User: The site on this bacterial ADP-ribosylation/crystallin J1 protein mixes aromatic and aliphatic side chains with charged groups and exposed loop backbone. How can a nanobody cover the greasy parts while satisfying the polar groups it takes out of water?

Target: MTAIRPKTTVLYRPIGRKELDLIAESGFLAFPPRLPGQPIFYPVLNESYATQIARDWNTNDAASGFVGFVTRFRVRSAFLARYEVKTVGGSAHQEYWIPAEDLDEFNQNLDGPIEVIAEFLPRGRSA

Starting nanobody: EVQLQASGGGLVQAGGSLRLSCAASRSLSDFFIMGWYRQAPGKQRELVASISYDGSTNYPDSVKGRFAISRDNAENTVYLQMNSLKPEDTAVYYCNTRKNSYVDFWGQGTQVTVSS

Structure prediction before any mutation:
Amino acid sequence: MTAIRPKTTVLYRPIGRKELDLIAESGFLAFPPRLPGQPIFYPVLNESYATQIARDWNTNDAASGFVGFVTRFRVRSAFLARYEVKTVGGSAHQEYWIPAEDLDEFNQNLDGPIEVIAEFLPRGRSA
Amino acid sequence: EVQLQASGGGLVQAGGSLRLSCAASRSLSDFFIMGWYRQAPGKQRELVASISYDGSTNYPDSVKGRFAISRDNAENTVYLQMNSLKPEDTAVYYCNTRKNSYVDFWGQGTQVTVSS
């Protein structure tokens, strides 16, 4: 018998070393809480957008540990229906704005593990 | 560690114009996206204009054609030109810069009030 499964949406997030370590501490099941003064969590819809940020921006950022990672994960589409897709900058820069206070519920709506799909080091090297 | 100072708000009649400024304490080349957001009482903060590192701009339909974002890299300043203002544009306006998806910076808001 084939069970009906909830629809999911694939999203991405570029991250640095510290966020990756916290994700790993969760068993790759949750994103960490936002830092004080950061009211929005930004999962993105386009892998190319996440890759651009990880490769070109996280690698130049001390808070990221001068490394960038691209994560990929699935979120239940019914949860995401509360939020609108935002386009920022160019047309390929699509993201959700998840309030920091909703991040626990966001994590409960992840379907499966958070996957690391790319790693970037300074000067354009990729793992 | 990044300071953003927003200014230029005030009271204006419907149909009028204002120009907001956001002065950054660091080079604008350090940020992949800079933007202006607004929040009216009891509402969620919404984007009104963004400009990416490559100069690409984006506007929601509610302000498209009336608002224009620009930047002056020599002055480390991002501007929002607001024309044809309407009472529904009344809000506190914030500037934001994003170094990456993990770290962003917010300025103090500047009040814009549009009277009918």

Model: Each substitution can be read against that problem and compared with the parent sequence, the best design so far. All structures here, and all gains or losses in binding, are computed rather than measured. Numbering is sequential along each chain and follows no antibody scheme.

User: Is binding preserved in the S50L design?

Model: Yes, it is predicted to be essentially preserved. The binder's Ser50, in CDR2, hydrogen-bonds to the backbone of target Gly89, whereas leucine rests against target Val88. Binder Asp104 also loses its hydrogen bond to target Tyr42. The nonpolar gain may offset the polar losses, and the parent sequence stays unchanged.

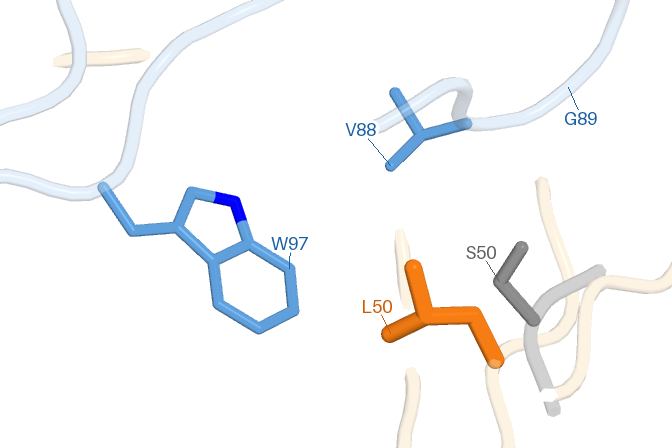
S50L near target Val88, Gly89 and Trp97, with the old side chain gray, the new one orange and target residues blue. Dashes in these pictures mark polar contacts in a single prediction; the discussion ignores those that don't recur across predictions.

User: After F32L and Y53L together, does binding go down?

Model: Yes, predicted binding goes down. In CDR1, Phe32 lies against target Tyr49, Ile53 and Trp57, while CDR2's Tyr53 meets the same tryptophan and hydrogen-bonds to target Gln52. Leu32 only grazes the target, Leu53 makes no lasting contact, and the nanobody shifts position. The rings probably help seat it, though their contributions can't be separated here. Neither substitution is kept.

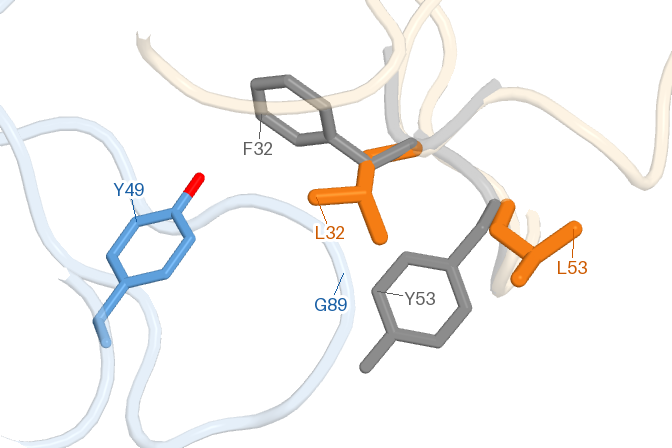
F32L and Y53L, with the old binder laid onto the new pose, beside target Tyr49 and Gly89.

User: Would you keep or drop the design with S101F and V103P?

Model: Either way; modelled binding hardly shifts. In CDR3, Ser101 touches target Pro14 and makes a backbone hydrogen bond to target Arg13. Phenylalanine loses that bond but spreads across target Pro14, Tyr42, Val44 and Tyr49. Binder position 103 only brushes target Gln38 as either valine or proline. Gains and losses may cancel, and the parent sequence stands.

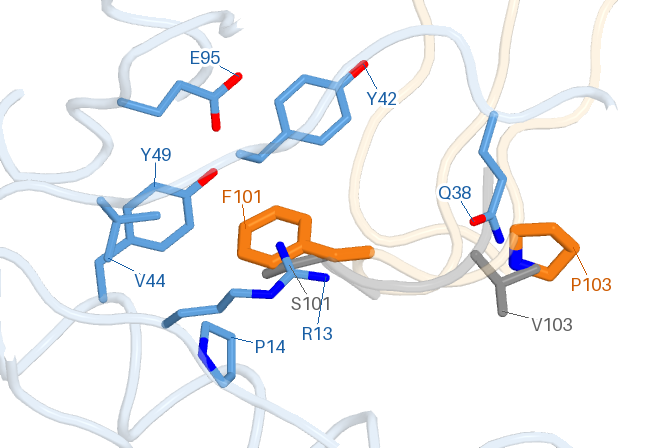
S101F and V103P among target Arg13, Pro14, Gln38, Tyr42, Val44 and Tyr49.

User: Would D30E hurt how this binder sticks?

Model: No, no real effect is expected. Aspartate and the longer glutamate both merely skim target Trp57, suggesting that this CDR1 position is peripheral. Elsewhere, binder Asn58 gains a hydrogen bond to the backbone of target Thr87, and binder Lys99 loses its packing against target Asp61. The substitution isn't carried forward.

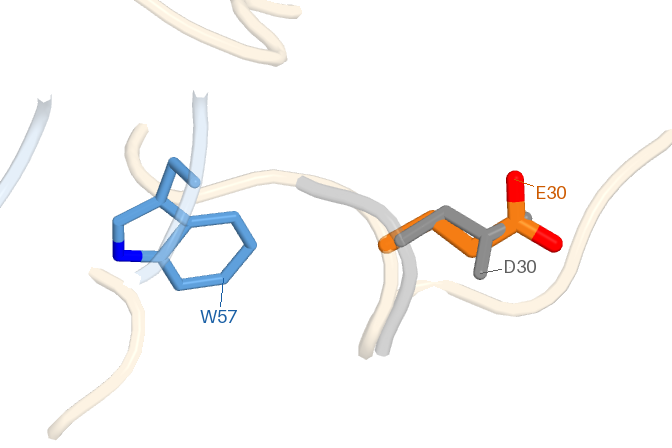
D30E beside target Trp57.

User: Could S101L boost affinity for the target?

Model: Yes, it is predicted to boost binding. Leucine retains serine's backbone hydrogen bond to target Arg13 and its contact with Pro14, and also reaches target Tyr42. Binder Phe32 gains contact with target His93, and binder Asp104 adds a backbone hydrogen bond to target Gln38. Leucine seems to cover more nonpolar surface without sacrificing the bond that the phenylalanine design loses. This becomes the parent sequence.

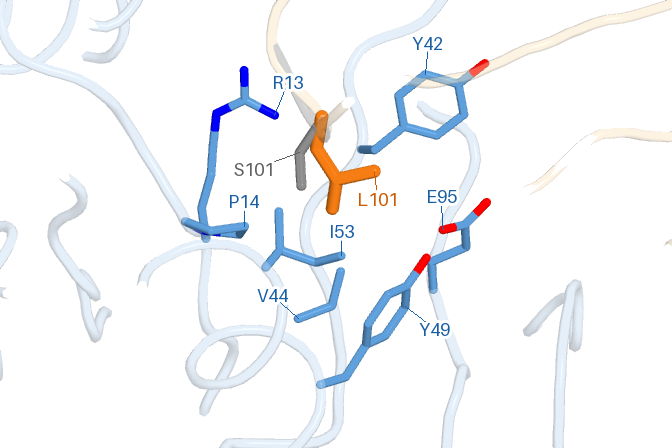
S101L with target Arg13, Pro14, Tyr42, Val44 and Tyr49.

User: Is R98W predicted to improve on that parent sequence?

Model: No, it is a large predicted step backward. Arg98, in CDR3, lies against target Tyr42 and forms a salt bridge with target Glu95. Tryptophan maintains the tyrosine contact but offers the carboxylate no positive charge, which is the likely cost. The backbone bond from binder Asp104 to target Gln38 also disappears. Arginine stays.

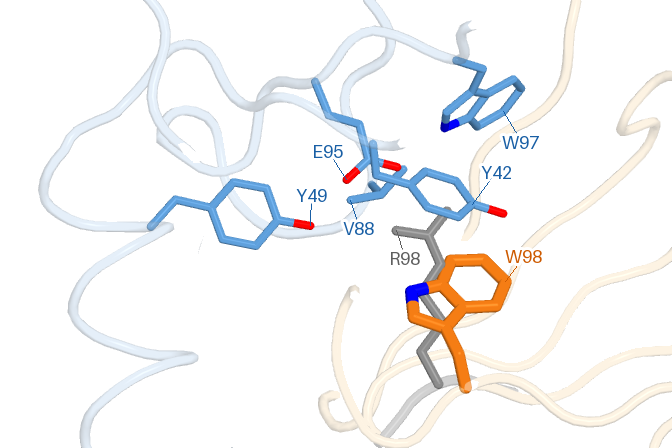
R98W among target Tyr42, Tyr49, Val88, Glu95 and Trp97.

User: Is binding preserved with D30A?

Model: Yes, computed binding is about the same. Alanine, like aspartate, makes only glancing contact with target Trp57, and binder Lys99 again loses its packing against target Asp61. Since neither lengthening nor removing the acid matters much, this side chain probably contributes little. The parent sequence keeps Asp30.

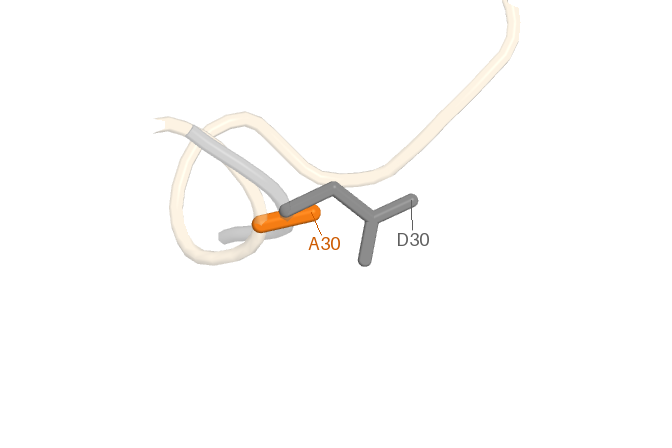
D30A, with no target residue close enough to be drawn.

User: With F32V and D104Y, does binding go down?

Model: Yes, it is predicted to fall sharply. In the parent sequence, Phe32 sits among target Tyr49, Ile53, Trp57 and His93, and CDR3's Asp104 hydrogen-bonds to target Gln38 and Tyr42. The new design can't be placed reliably on the target, so its contacts are unknown. Valine may be too small or tyrosine too bulky, but neither can be singled out. Both are discarded.

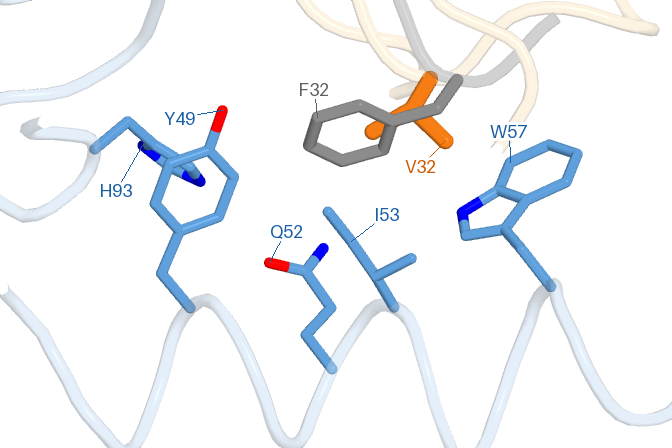
F32V with target Tyr49, Gln52, Ile53, Trp57 and His93.

User: Would you keep or drop K99Q with Y102T?

Model: Keep it; predicted binding improves. In CDR3, Lys99 forms a salt bridge with target Asp61 and a hydrogen bond to the backbone of target Asn60. Glutamine replaces these with a neutral hydrogen bond to Asp61. Binder Tyr102 leans on target Glu19, whereas threonine hydrogen-bonds to it and retains the backbone bond to target Arg34.

Binder Leu47 and Leu101 also gain contact with target Val88 and Tyr49 respectively, although binder Phe32 leaves target His93 and binder Asn58 loses a bond to target Gly89. The loop may fit better overall, but the credit belongs to the pair. Both enter the parent sequence.

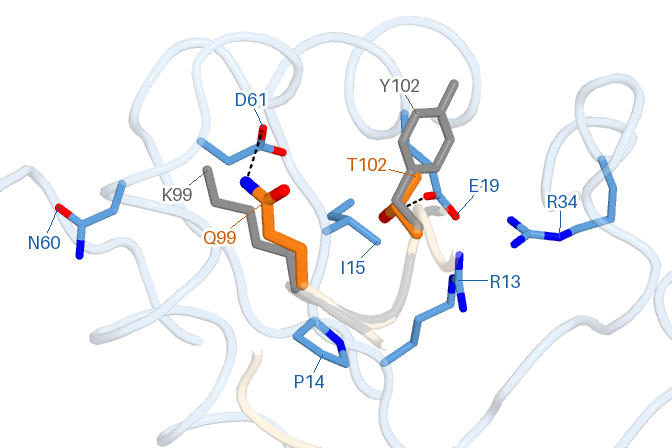
Y102T and K99Q with target Arg13, Glu19, Arg34, Asn60 and Asp61.

User: Would F31E together with R98W hurt binding?

Model: Yes, it's predicted to hurt badly. Phe31, in CDR1, only grazes target Trp57 in the parent sequence, while Arg98 pairs with target Glu95. No trustworthy arrangement emerges for the new complex. R98W is already damaging alone, so it could account for the result, leaving the effect of F31E unknown. Neither is kept.

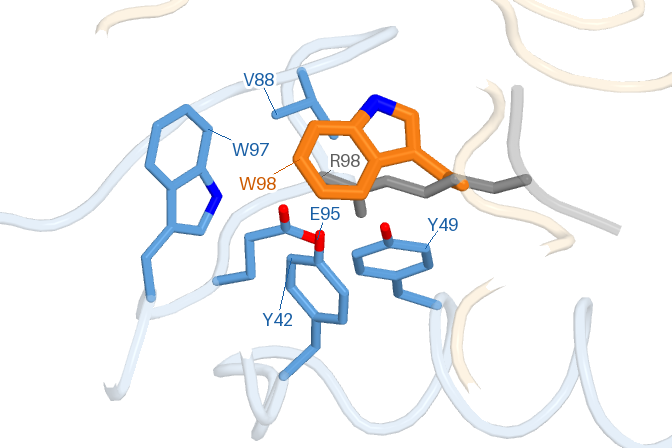
R98W, laid onto the earlier design's pose, with target Tyr42, Tyr49, Val88, Glu95 and Trp97.

User: Could R98I strengthen binding?

Model: No, it is expected to weaken binding greatly. Isoleucine still touches target Tyr42, but the salt bridge to target Glu95 is gone. New contacts from binder Phe32 and Thr102 don't rescue the design. With both an aromatic and an aliphatic replacement faring so poorly, the charge pair looks like the important feature. Arg98 remains.

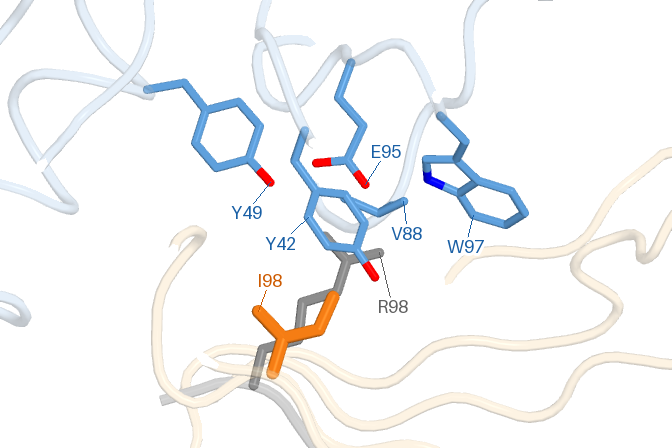
R98I among target Tyr42, Tyr49, Val88, Glu95 and Trp97.

User: Is the design with I33F and D104Q an improvement on the parent sequence?

Model: No, it is a computed step backward. CDR1 position 33 contacts target Val88 as either isoleucine or phenylalanine. Binder Gln104 preserves aspartate's hydrogen bonds and adds another to target Gln38, but its packing moves from target Tyr42 to Gln38.

Elsewhere, binder Leu47 leaves target Val88, binder Asn58 loses its bond to target Thr87, and binder Thr102 trades its bond to target Arg34 for one to Arg13. The larger side chains may unsettle their neighbors. The pair is dropped.

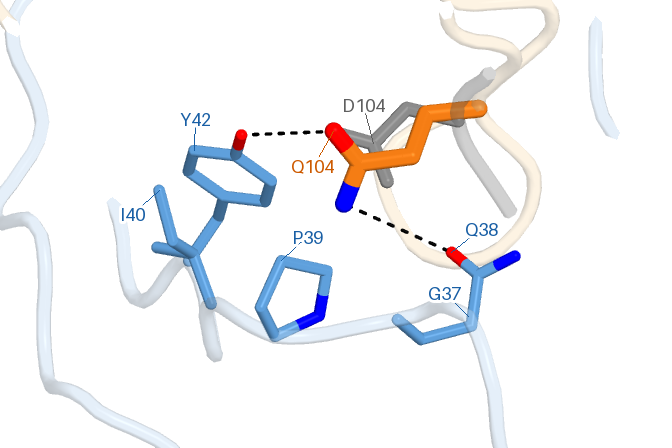
D104Q with target Gly37, Gln38, Pro39, Ile40 and Tyr42.

User: Is binding preserved with I33L and D104V?

Model: Preserved and improved, according to the prediction. Binder Leu33 maintains the contact with target Val88. Val104 gives up aspartate's hydrogen bond to target Tyr42 but still lies against the ring and keeps the backbone bond to target Gln38.

Framework Arg45 now meets target Trp97 and makes a backbone hydrogen bond to target Lys86, and binder Thr102 bonds to target Arg13. Binder Tyr53 and Asn58 lose hydrogen bonds, and Arg98 loses contact with target Tyr42. A compact nonpolar group beside that ring and closer framework contact may outweigh those losses, though neither substitution is tested alone. Both join the parent sequence.

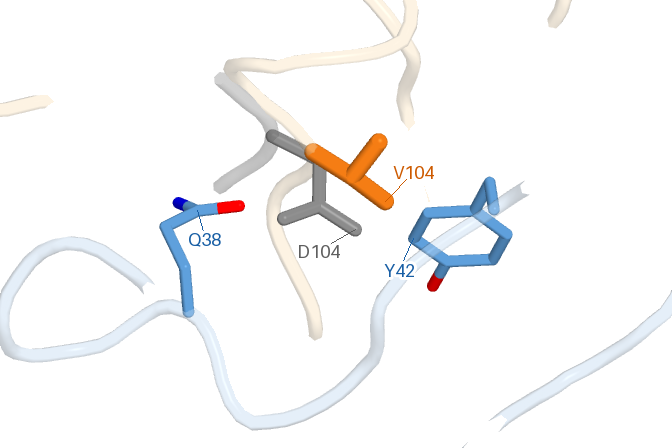
D104V beside target Gln38 and Tyr42.

User: After V104I, does binding go down?

Model: Yes, modelled binding goes down. Isoleucine makes the same contacts as valine with target Gln38 and Tyr42, so these don't explain the drop. Binder Leu101 does lose contact with Tyr42, which hints that the extra carbon crowds this spot. Valine stays.

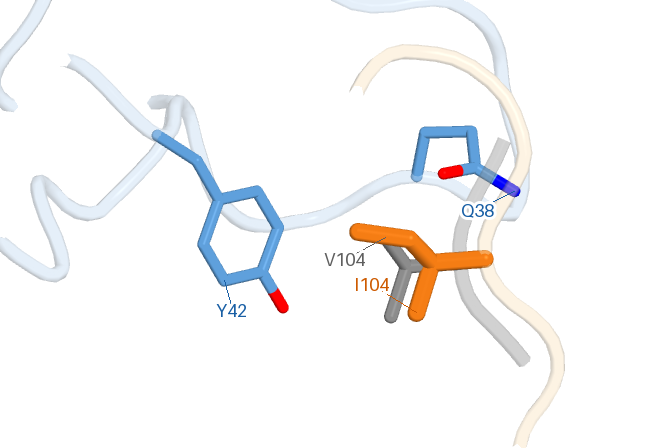
V104I beside target Gln38 and Tyr42.

User: Would you keep or drop V103W?

Model: Keep it; binding is predicted to improve. CDR3's Val103 scarcely reaches target Gln38, whereas tryptophan lies against target Leu35, Gln38 and Ala63. Its broad ring plausibly covers surface that valine and proline are too small to reach. The gain comes despite binder Thr102 losing its hydrogen bonds to target Arg13 and Glu19. This becomes the parent sequence.

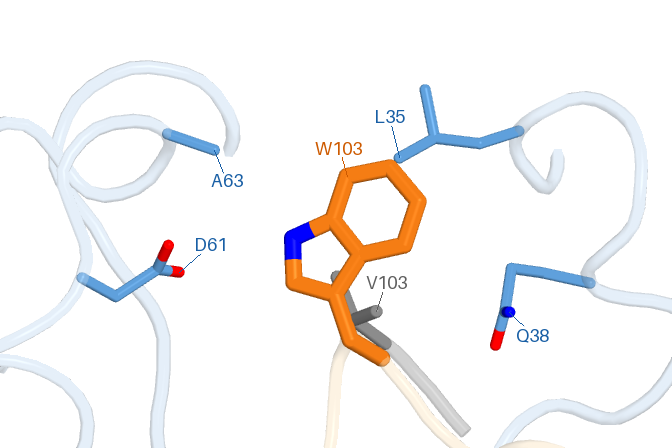
V103W with target Leu35, Gln38, Asp61 and Ala63.

User: Which design is best overall?

Model: The one carrying I33L, K99Q, S101L, Y102T, V103W and D104V. It is predicted to bind far better than the starting nanobody, and its interface is modelled with confidence.

Final nanobody: EVQLQASGGGLVQAGGSLRLSCAASRSLSDFFLMGWYRQAPGKQRELVASISYDGSTNYPDSVKGRFAISRDNAENTVYLQMNSLKPEDTAVYYCNTRQNLTWVFWGQGTQVTVSS

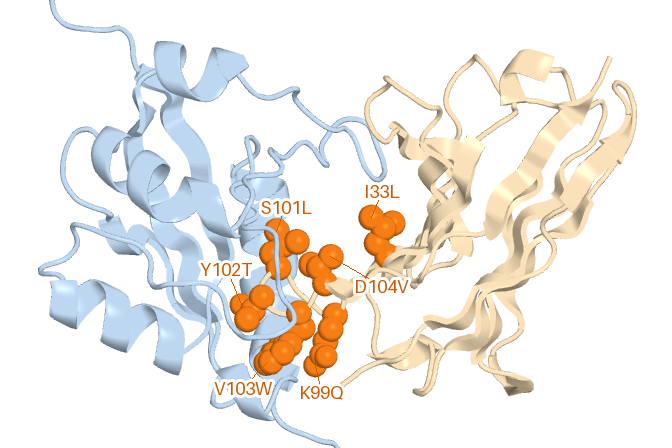
The whole final complex, with the target pale blue, the binder pale orange and side chains that differ from the start as orange spheres.

User: What does this target want from a binder?

Model: The predictions favor a CDR3 that combines a charge pair with carefully sized nonpolar groups. Binder Arg98 pairs with target Glu95, while neutral, polar Gln99 and Asn100 suffice for target Asp61. Leucine at 101 covers target Pro14, Tyr42 and Tyr49 while preserving the backbone bond to Arg13. Position 103 suits a broad aromatic ring, and 104 a compact valine beside target Tyr42.

Outside CDR3, the favored design keeps aromatic Phe32 and Tyr53 against target Trp57, and places Leu33 and framework residues over target Val88 and Trp97. Binder positions 30 and 50 tolerate the substitutions tried.

The predictions argue most clearly against nonpolar replacements for Arg98, and also against enlarging Val104. Shrinking the rings at 32 and 53 or enlarging position 33 looks unfavorable too, though that evidence comes only from paired substitutions.